# Fitting a helical minibinder to an ImmA/IrrE peptidase

The site on this ImmA/IrrE family metallo-endopeptidase from Eubacteriales posed a problem of mixed chemistry. Its strands exposed aromatic and aliphatic side chains beside an aspartate, while the surrounding loops offered leucines, acids and backbone polar groups. A binder had to cover the oily surface without leaving polar groups stripped of water and unpaired.

Target sequence: MELTPEKYIRLKRIINNCKALCKSSNPFELCKILNIKIYFLPLENGLFGFADISSSDEQPLKSKATIFISSCVSSYAQKIICAHELGHILLQRDQSLNLLDSSNPANSISEYEANLFAIELLPQIYIGVKDYRCLSREELYNYMIKKLSHTFFTLKSDNT

Starting 63-residue binder: MSEEEEILEHMRRVIEKLKERAKKSGSSEAKKEIRKVLKGFAKFLKKNGIVSDIFILLIIIYL

Predicted starting complex, target first:
């Protein structure tokens, strides 16, 4: 695992709190409970979503955060994107915008943490044989992108 | 605050942050990512018939 034990314990604590607030663990429902605004926009060309975290001088729990989700992907993919962005908001309070933070997101620890959060919240999205906690940050990133891109570009010519 | 004013304020906040990051980075990859965001904003505003200073600025400067 590429998270420290302390970071993983904190991640699990926040996941457990999310499940206590919302039995379904539905990230859209969690956003309503947490007063997180969601907008669906025609984001294209591999941009699936992003989060804008309030830069107010107050605590992040008191400030408003916003998630922007691509309207160009399936509702299944939008749910995964929402969970990923919620991970940024809940775990990475010192980030104000999660765009352009890394030139290589496949090697980003912050993206690894958000992807891990998404799987912990929605475990059904991971169907690999290898334990997802044993994947490298690049392996996990590639899995998640493939998962989202598959639902984004379902091939009609090869399927009946 | 109306729903239109709320989304415009959120968009303005994102645009401001993107401008600051573009000054620091300047890479072609960063510019491509910024354009994807701004294009998404512009398409949303056009589809919903929202006319504002942000929409005009997006059309002139970035689209």
């Amino acid at each position: 695992m590429e998270l420290t034990p302390e970071k993983y314990i904190r991640l699990k604590r926040i996941i457990n709190n999310c499940k206590a607030l919302c039995k379904s663990s539905n990230p859209f429902e969690l956003c309503k409970i947490l007063n997180i605004k969601i907008y669906f926009l025609p984001l294209e060309n591999g941009l699936f979503g992003f989060a804008d975290i309030s830069s107010s001088d107050e605590q992040p729990l008191k400030s408003k955060a916003t998630i922007f989700i691509s309207s160009c992907v399936s509702s299944y993919a939008q749910k995964i994107i929402c969970a990923h962005e919620l991970g940024h908001i809940l775990l990475q309070r010192d980030q104000s915008l999660n765009l352009l933070d890394s030139s290589n997101p496949a090697n980003s620890i912050s993206e690894y943490e958000a992807n891990l959060f998404a799987i912990e919240l929605l475990p059904q999205i991971y169907i690999g044989v290898k334990d997802y906690r044993c994947l490298s940050r690049e392996e996990l990133y590639n899995y998640m992108i493939k998962k989202l891109s598959h639902t984004f570009f379902t091939l009609k010519s090869d399927n009946t | 605050m109306s729903e239109e004013e709320e989304i415009l304020e959120h968009m303005r906040r994102v645009i401001e942050k993107l401008k600051e990051r573009a000054k620091k980075s300047g890479s072609s990859e960063a510019k491509k990512e910024i354009r994807k965001v701004l294009k998404g904003f512009a398409k949303f505003l056009k589809k919903n018939g929202i006319v504002s200073d942000i929409f005009i600025l997006l059309i002139i400067i970035y689209l």

All structures and changes in binding described here were computed, and none was checked by experiment. In each round, a script applied mutations to the best design so far, called the template.

## Round 1: A30V, K39R

A30V with K39R gave a better predicted binder, which became the template. On binder helix 2, position 30 only grazed target Leu100 before and after, and position 39 had no lasting partner. The contacts did not explain the gain.

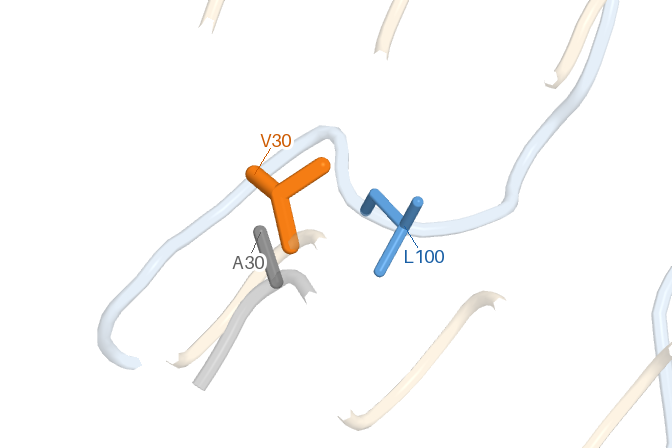
A30V near target Leu100, with the old side chain gray, the new one orange and the target blue. Here and below, any dashes link polar atoms that lie close in one sampled model; the text goes by what most predictions agree on, which may be fewer bonds.

## Round 2: M1L, F44Y

M1L and F44Y scored level with the template and were not kept. Binder Tyr44 preserved the packing on target Leu41 and added Pro42. However, binder position 1 traded target Pro60 for a faint touch on Leu61, and binder Arg21 lost its salt bridge to target Asp101.

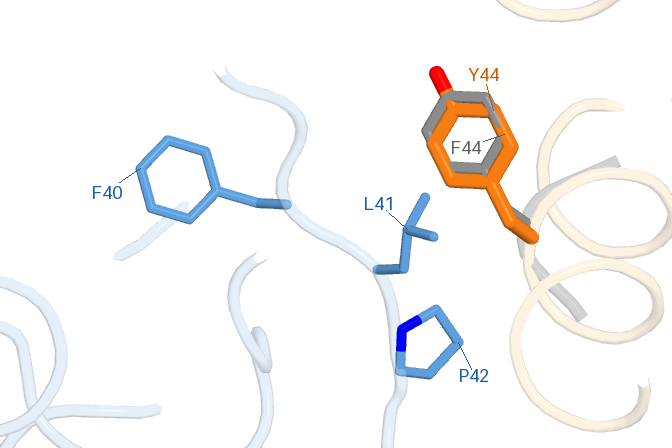
F44Y beside target Phe40, Leu41 and Pro42.

## Round 3: M11F, E33Q

M11F and E33Q were predicted to strengthen binding, and both were carried forward. On helix 1, Met11 had hardly reached target Leu41, whereas Phe11 lay against target Tyr39 and Phe68. Binder Gln33 exchanged target Leu100 for Leu99 and hydrogen-bonded to Asp101 and Asn104. Aromatic packing, removal of a negative charge near an aspartate, or both may have helped.

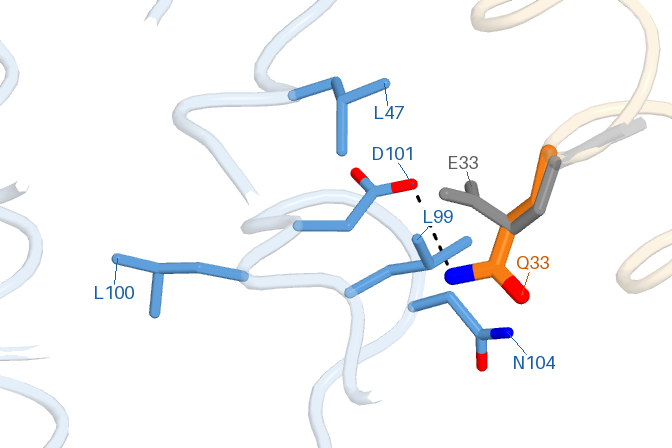
E33Q among target Leu99, Leu100, Asp101 and Asn104.

## Round 4: R21F, F41V

R21F with F41V scored far below the template and could not be placed reliably on the target. Binder Arg21 had hydrogen-bonded to the backbone of target Leu97, which a phenyl ring cannot do. Binder Phe41 had covered target Leu41, Phe50 and Phe68, perhaps beyond valine's reach.

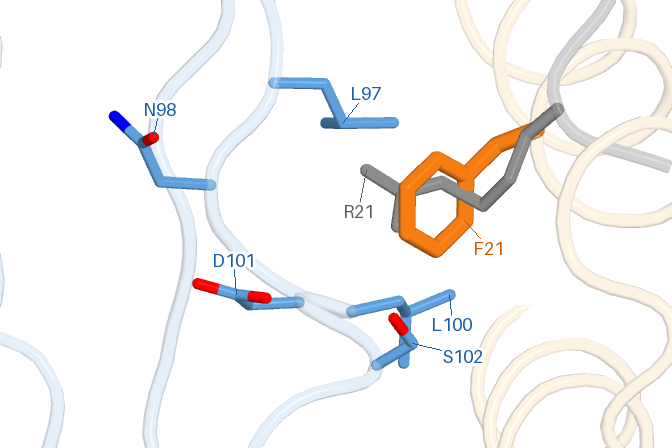
R21F near target Leu97, Leu100 and Asp101.

## Round 5: F11M, V37F

F11M and V37F made a much poorer predicted binder, with no dependable model of the complex. The reversion removed the ring facing target Tyr39 and Phe68. Methionine had been tolerated earlier, so crowding where binder Val37 had met target Phe50 may also have contributed.

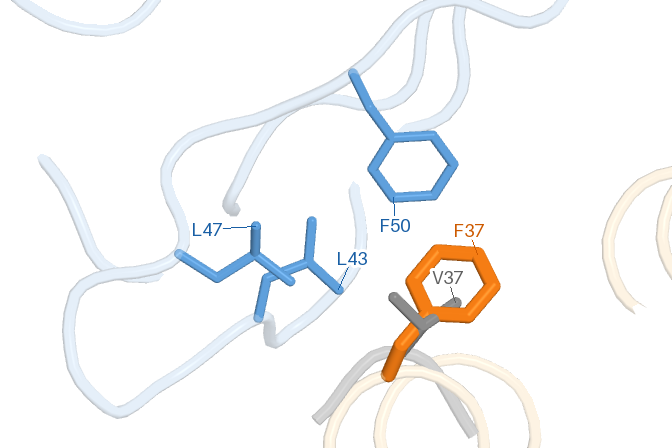
V37F, overlaid on the template's pose, near target Leu43, Leu47 and Phe50.

## Round 6: I7W, H10Y, V14Y, E29T

Together, I7W, H10Y, V14Y and E29T were predicted to weaken binding. Binder Trp7 and Tyr14 kept their predecessors' partners, while position 10 moved from target Lys37 and Tyr39 to Asp52, Thr66 and Phe68, and position 29 reached target Ser103. The binder shifted, possibly under the added bulk, and its Lys17 lost its bonds to target Asp52 and Ile53.

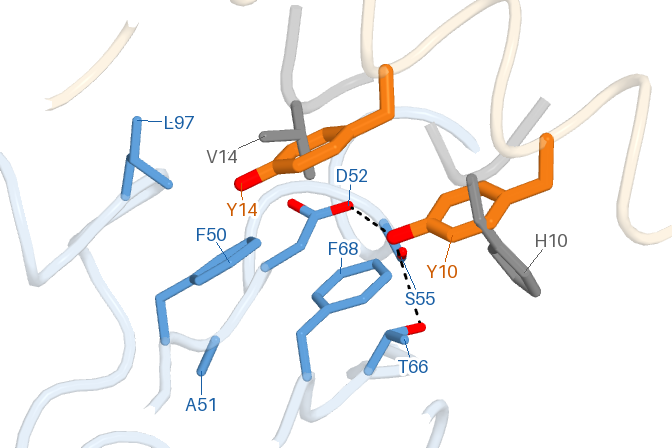
H10Y and V14Y facing target Phe50, Asp52, Thr66 and Phe68.

## Round 7: F11T, K36R

F11T plus K36R scored far below the template. Binder Thr11 lost target Tyr39 and merely brushed Phe68. Binder Arg36 gained a salt bridge to target Glu44 but gave up lysine's contacts with Asn45, Leu47, Asp101 and Ser103. Either loss could have mattered.

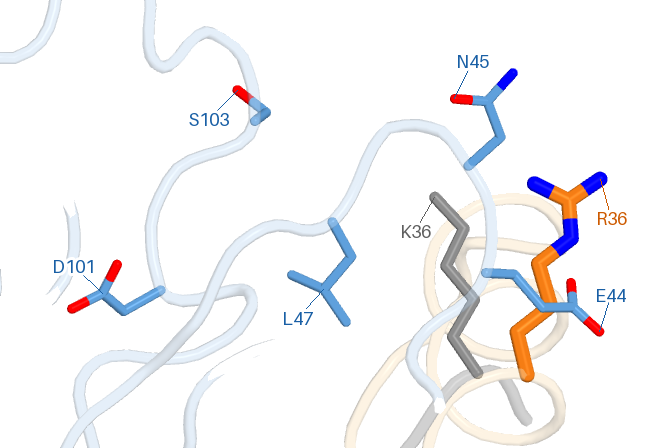
K36R among target Glu44, Asn45, Leu47, Asp101 and Ser103.

## Round 8: K17W, R21V

Predicted binding weakened sharply with K17W and R21V, leaving the binder's placement uncertain. Its Lys17 had paired with target Asp52 and the backbone of Ile53 and Gln95, and its Arg21 with the backbone of target Leu97. Hydrophobic replacements probably could not sustain that network.

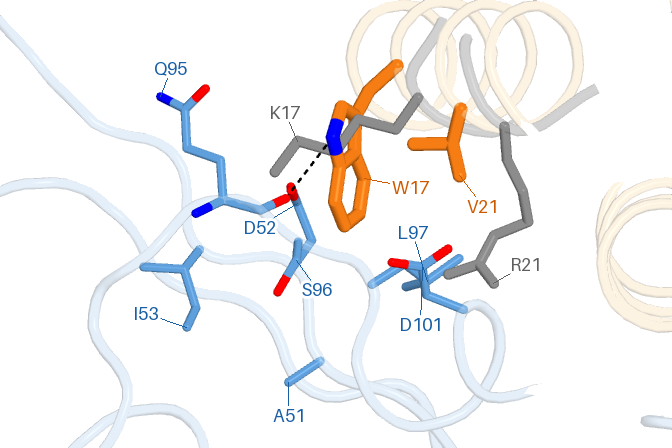
K17W and R21V near target Asp52, Ile53, Gln95 and Leu97.

## Round 9: I34N, R39K, F41L, I56R

I34N, R39K, F41L and I56R scored above the template, and all were adopted. Binder positions 34, 39 and 56 had no persistent target contacts before or after, while position 41 lost target Phe50 and only skimmed target Leu41 and Phe68. Binder Arg21 and Val37 newly touched target Leu99, suggesting a subtle repacking, but no single mutation could be credited.

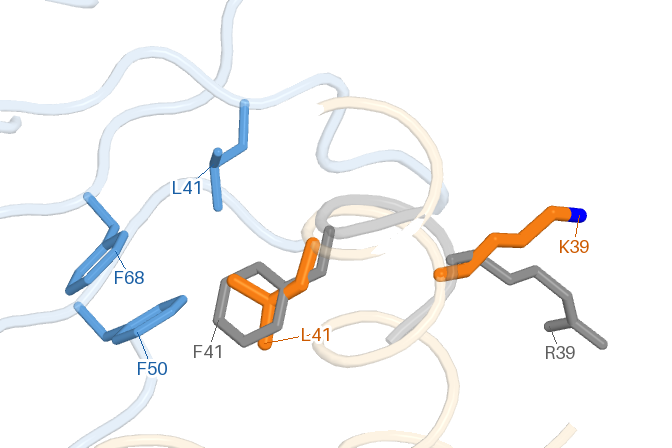
F41L and R39K, shown with target Leu41, Phe50 and Phe68.

## Round 10: V37A, Y62G

V37A with Y62G was a poorer predicted binder. Binder Ala37 retained target Phe50 but lost Leu99. Position 62 made no stable target contact, although glycine there may have destabilized helix 3.

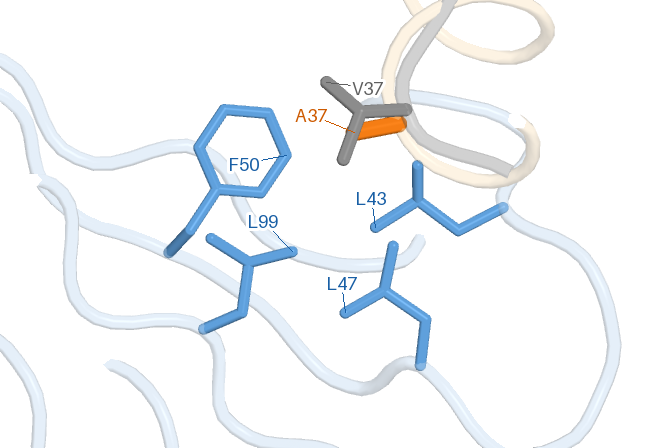
V37A beside target Leu43, Leu47, Phe50 and Leu99.

## Round 11: F11H, V37A

F11H and V37A were predicted to weaken binding greatly, and no convincing complex emerged. A more polar ring facing target Tyr39 and Phe68, combined with a shorter side chain facing Phe50 and Leu99, plausibly eroded the hydrophobic contact of both helices.

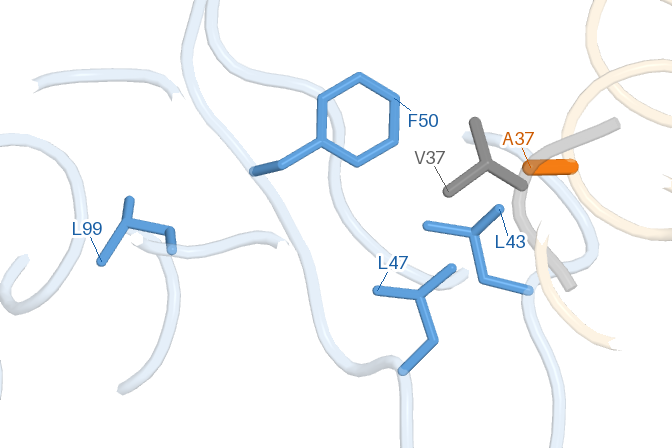
V37A near target Phe50 and Leu99.

## Round 12: K39R, I54E

K39R and I54E left predicted binding essentially unchanged, so the template stayed. Unlike lysine, binder Arg39 formed a salt bridge with target Glu44, but binder Lys36 lost target Asn45. Position 54 remained off the interface.

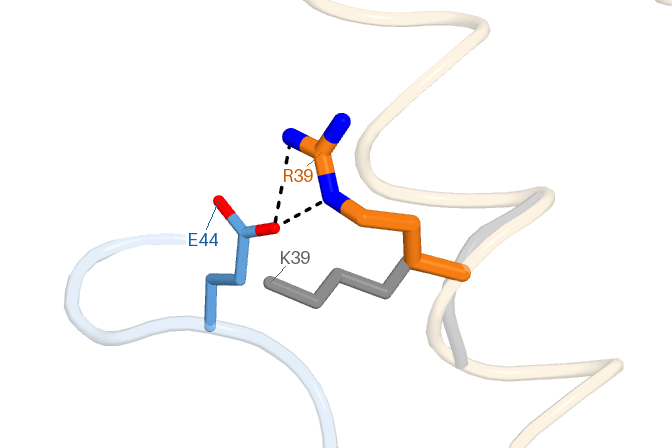
K39R beside target Glu44.

## Round 13: K39R, L57K

K39R with L57K also scored on a par with the template and was set aside. Binder Arg39 again reached target Glu44 while binder Lys43 released it, apparently exchanging one salt bridge for another. Neither residue at position 57 engaged the target.

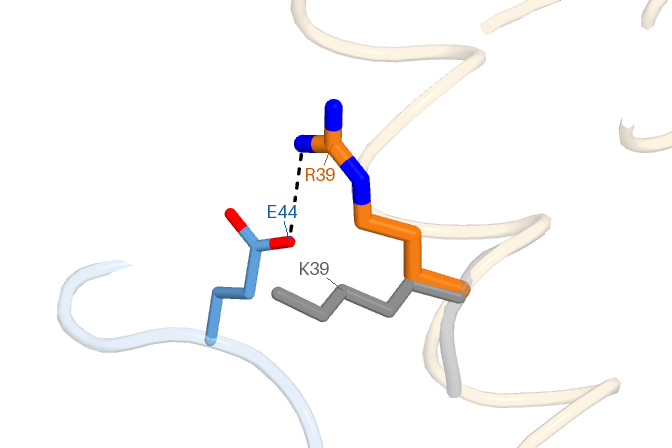
K39R and target Glu44.

## Round 14: R13Q, R21L

R13Q and R21L scored below the template. Binder Gln13 hydrogen-bonded to target Ser54 but lacked arginine's salt bridge to Asp52. Binder Leu21 lost the packing on target Leu97 and Leu99, only grazing Leu100 and Asp101. Both charge and reach may have counted.

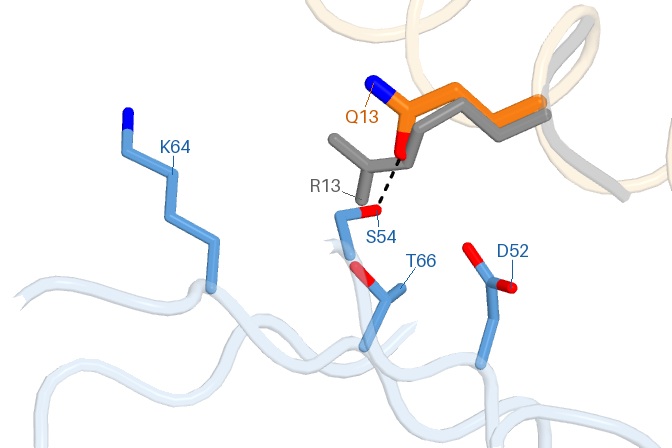
R13Q near target Asp52, Ser54, Lys64 and Thr66.

## Round 15: R13T, V37W

A far poorer predicted binder resulted from R13T and V37W, with no trustworthy placement. Threonine could not supply the salt bridge to target Asp52, and tryptophan was probably too large for valine's place against target Phe50 and Leu99.

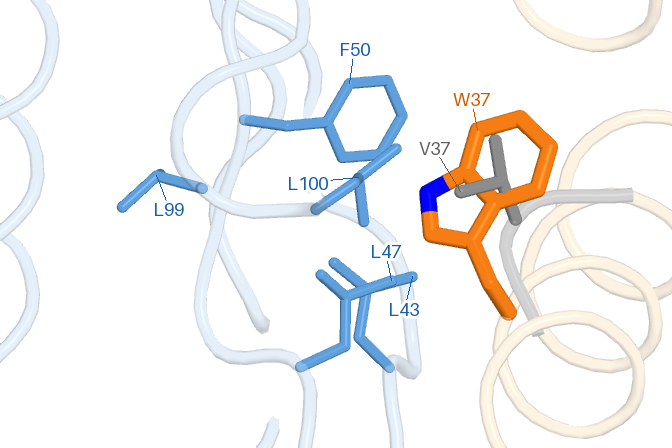
V37W among target Leu43, Leu47, Phe50 and Leu99.

## Round 16: H10L, V37A, K43L, L57Q

H10L, V37A, K43L and L57Q scored about even with the template and were not retained. Binder Leu10 left target Lys37 and spread over Tyr39, Asp52, Thr66 and Phe68. This may have offset binder Ala37 losing target Leu99 and binder Leu43 lacking the salt bridge to target Glu44. Position 57 still had no partner.

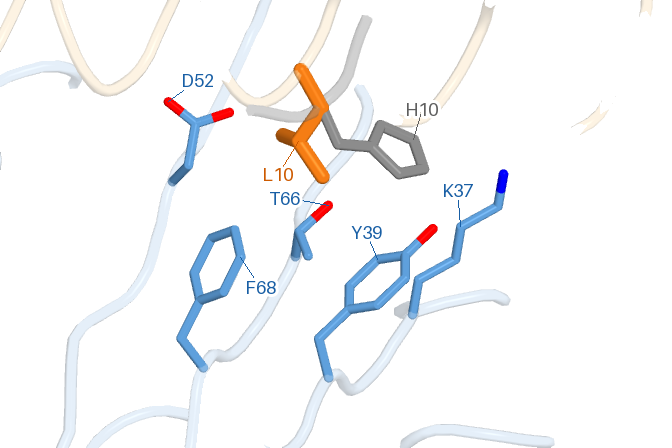
H10L facing target Lys37, Tyr39, Asp52, Thr66 and Phe68.

## Round 17: V14I, K17V, R21K, Q33K

V14I, K17V, R21K and Q33K were predicted to weaken binding severely, and the new contacts could not be established. Binder Val14 had rested on target Phe50 and Phe68, while the other positions had engaged target Asp52 and the loop from Gln95 to Asn104. Losing binder Lys17 was one plausible cause among several.

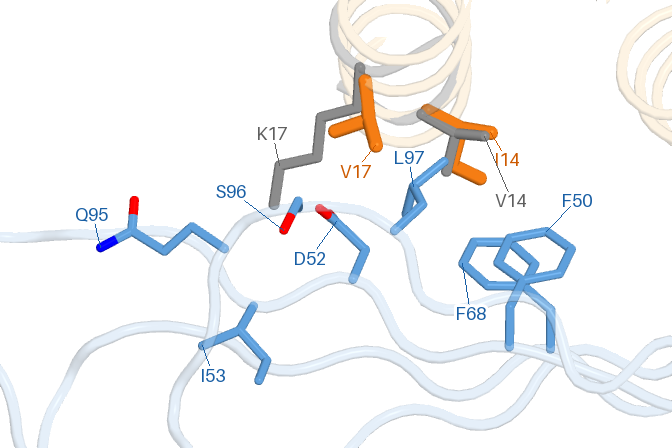
K17V and V14I, overlaid on the template's pose, near target Phe50, Asp52, Phe68 and Leu97.

## Round 18: H10N, K23R

H10N and K23R made no clear difference to predicted binding, and the template stood. Binder Asn10 lost target Lys37 but preserved histidine's packing and hydrogen bond with Tyr39, which perhaps sufficed. Position 23 stayed outside the interface.

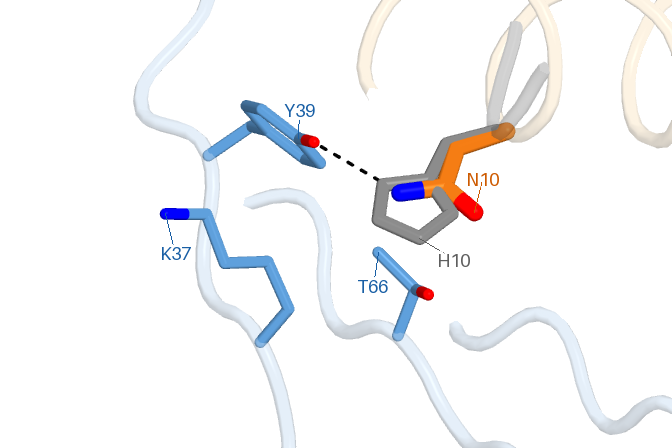
H10N beside target Lys37, Tyr39 and Thr66.

## Round 19: E9V, R13K, V37A, L41A

E9V, R13K, V37A and L41A scored far below the template, without a credible bound arrangement. Binder Glu9 had lacked a regular partner, and Lys13 kept the charge that had paired with target Asp52. The two alanines may have left too little bulk against target Leu41, Phe50 and Leu99.

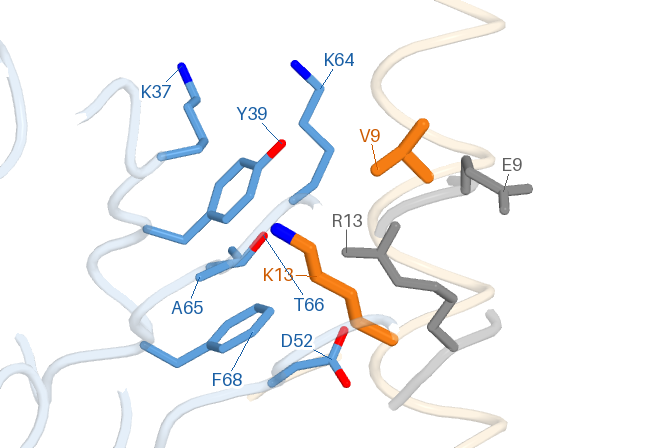
R13K and E9V, overlaid on the template's pose, near target Tyr39, Asp52, Lys64 and Thr66.

## The final design

The round 9 design was the best overall, a far better predicted binder than the start, with a confidently modelled interface. It carried M11F, A30V, E33Q, I34N, F41L and I56R, with position 39 restored to lysine.

Final sequence: MSEEEEILEHFRRVIEKLKERAKKSGSSEVKKQNRKVLKGLAKFLKKNGIVSDIFRLLIIIYL

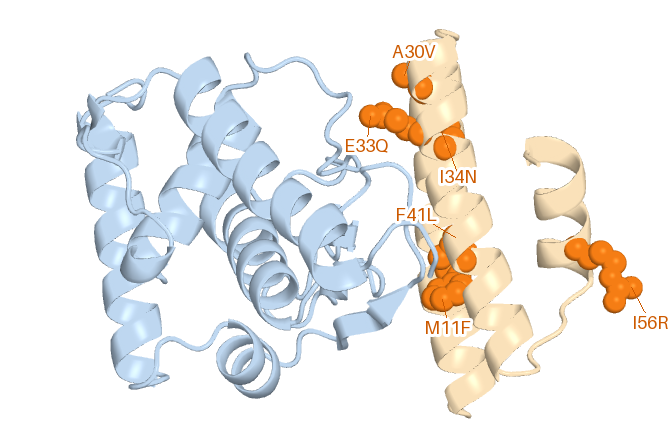
The final complex, with the target pale blue, the binder pale orange and side chains differing from the start as orange spheres.

## What this target wants

Because mutations always came in groups, the preferences at single positions remained inferences. The predictions favored a fitted hydrophobic center: binder Phe11 against target Tyr39 and Phe68, and compact valines at binder positions 14 and 37 against target Phe50. The binder's Ile7, Leu18 and Phe44 extended this surface, and its position 41 accommodated leucine or phenylalanine.

Around that center, the predictions favored long, positive side chains: binder Arg13 and Lys17 at target Asp52, binder Arg21 along target Leu97 and Leu99, and binder Lys36 between target Asn45 and Asp101. Neutral glutamine at binder position 33 appeared to suit target Asp101 and Asn104. Binder position 10 tolerated histidine, asparagine or leucine, and a salt bridge from position 39 brought no evident gain.

The predictions argued against replacing binder Phe11, Arg13, Lys17 or Arg21, putting an aromatic ring at position 37, or shrinking position 41 below leucine. Alanine at position 37 was risky too, holding level only in a design that gained packing elsewhere.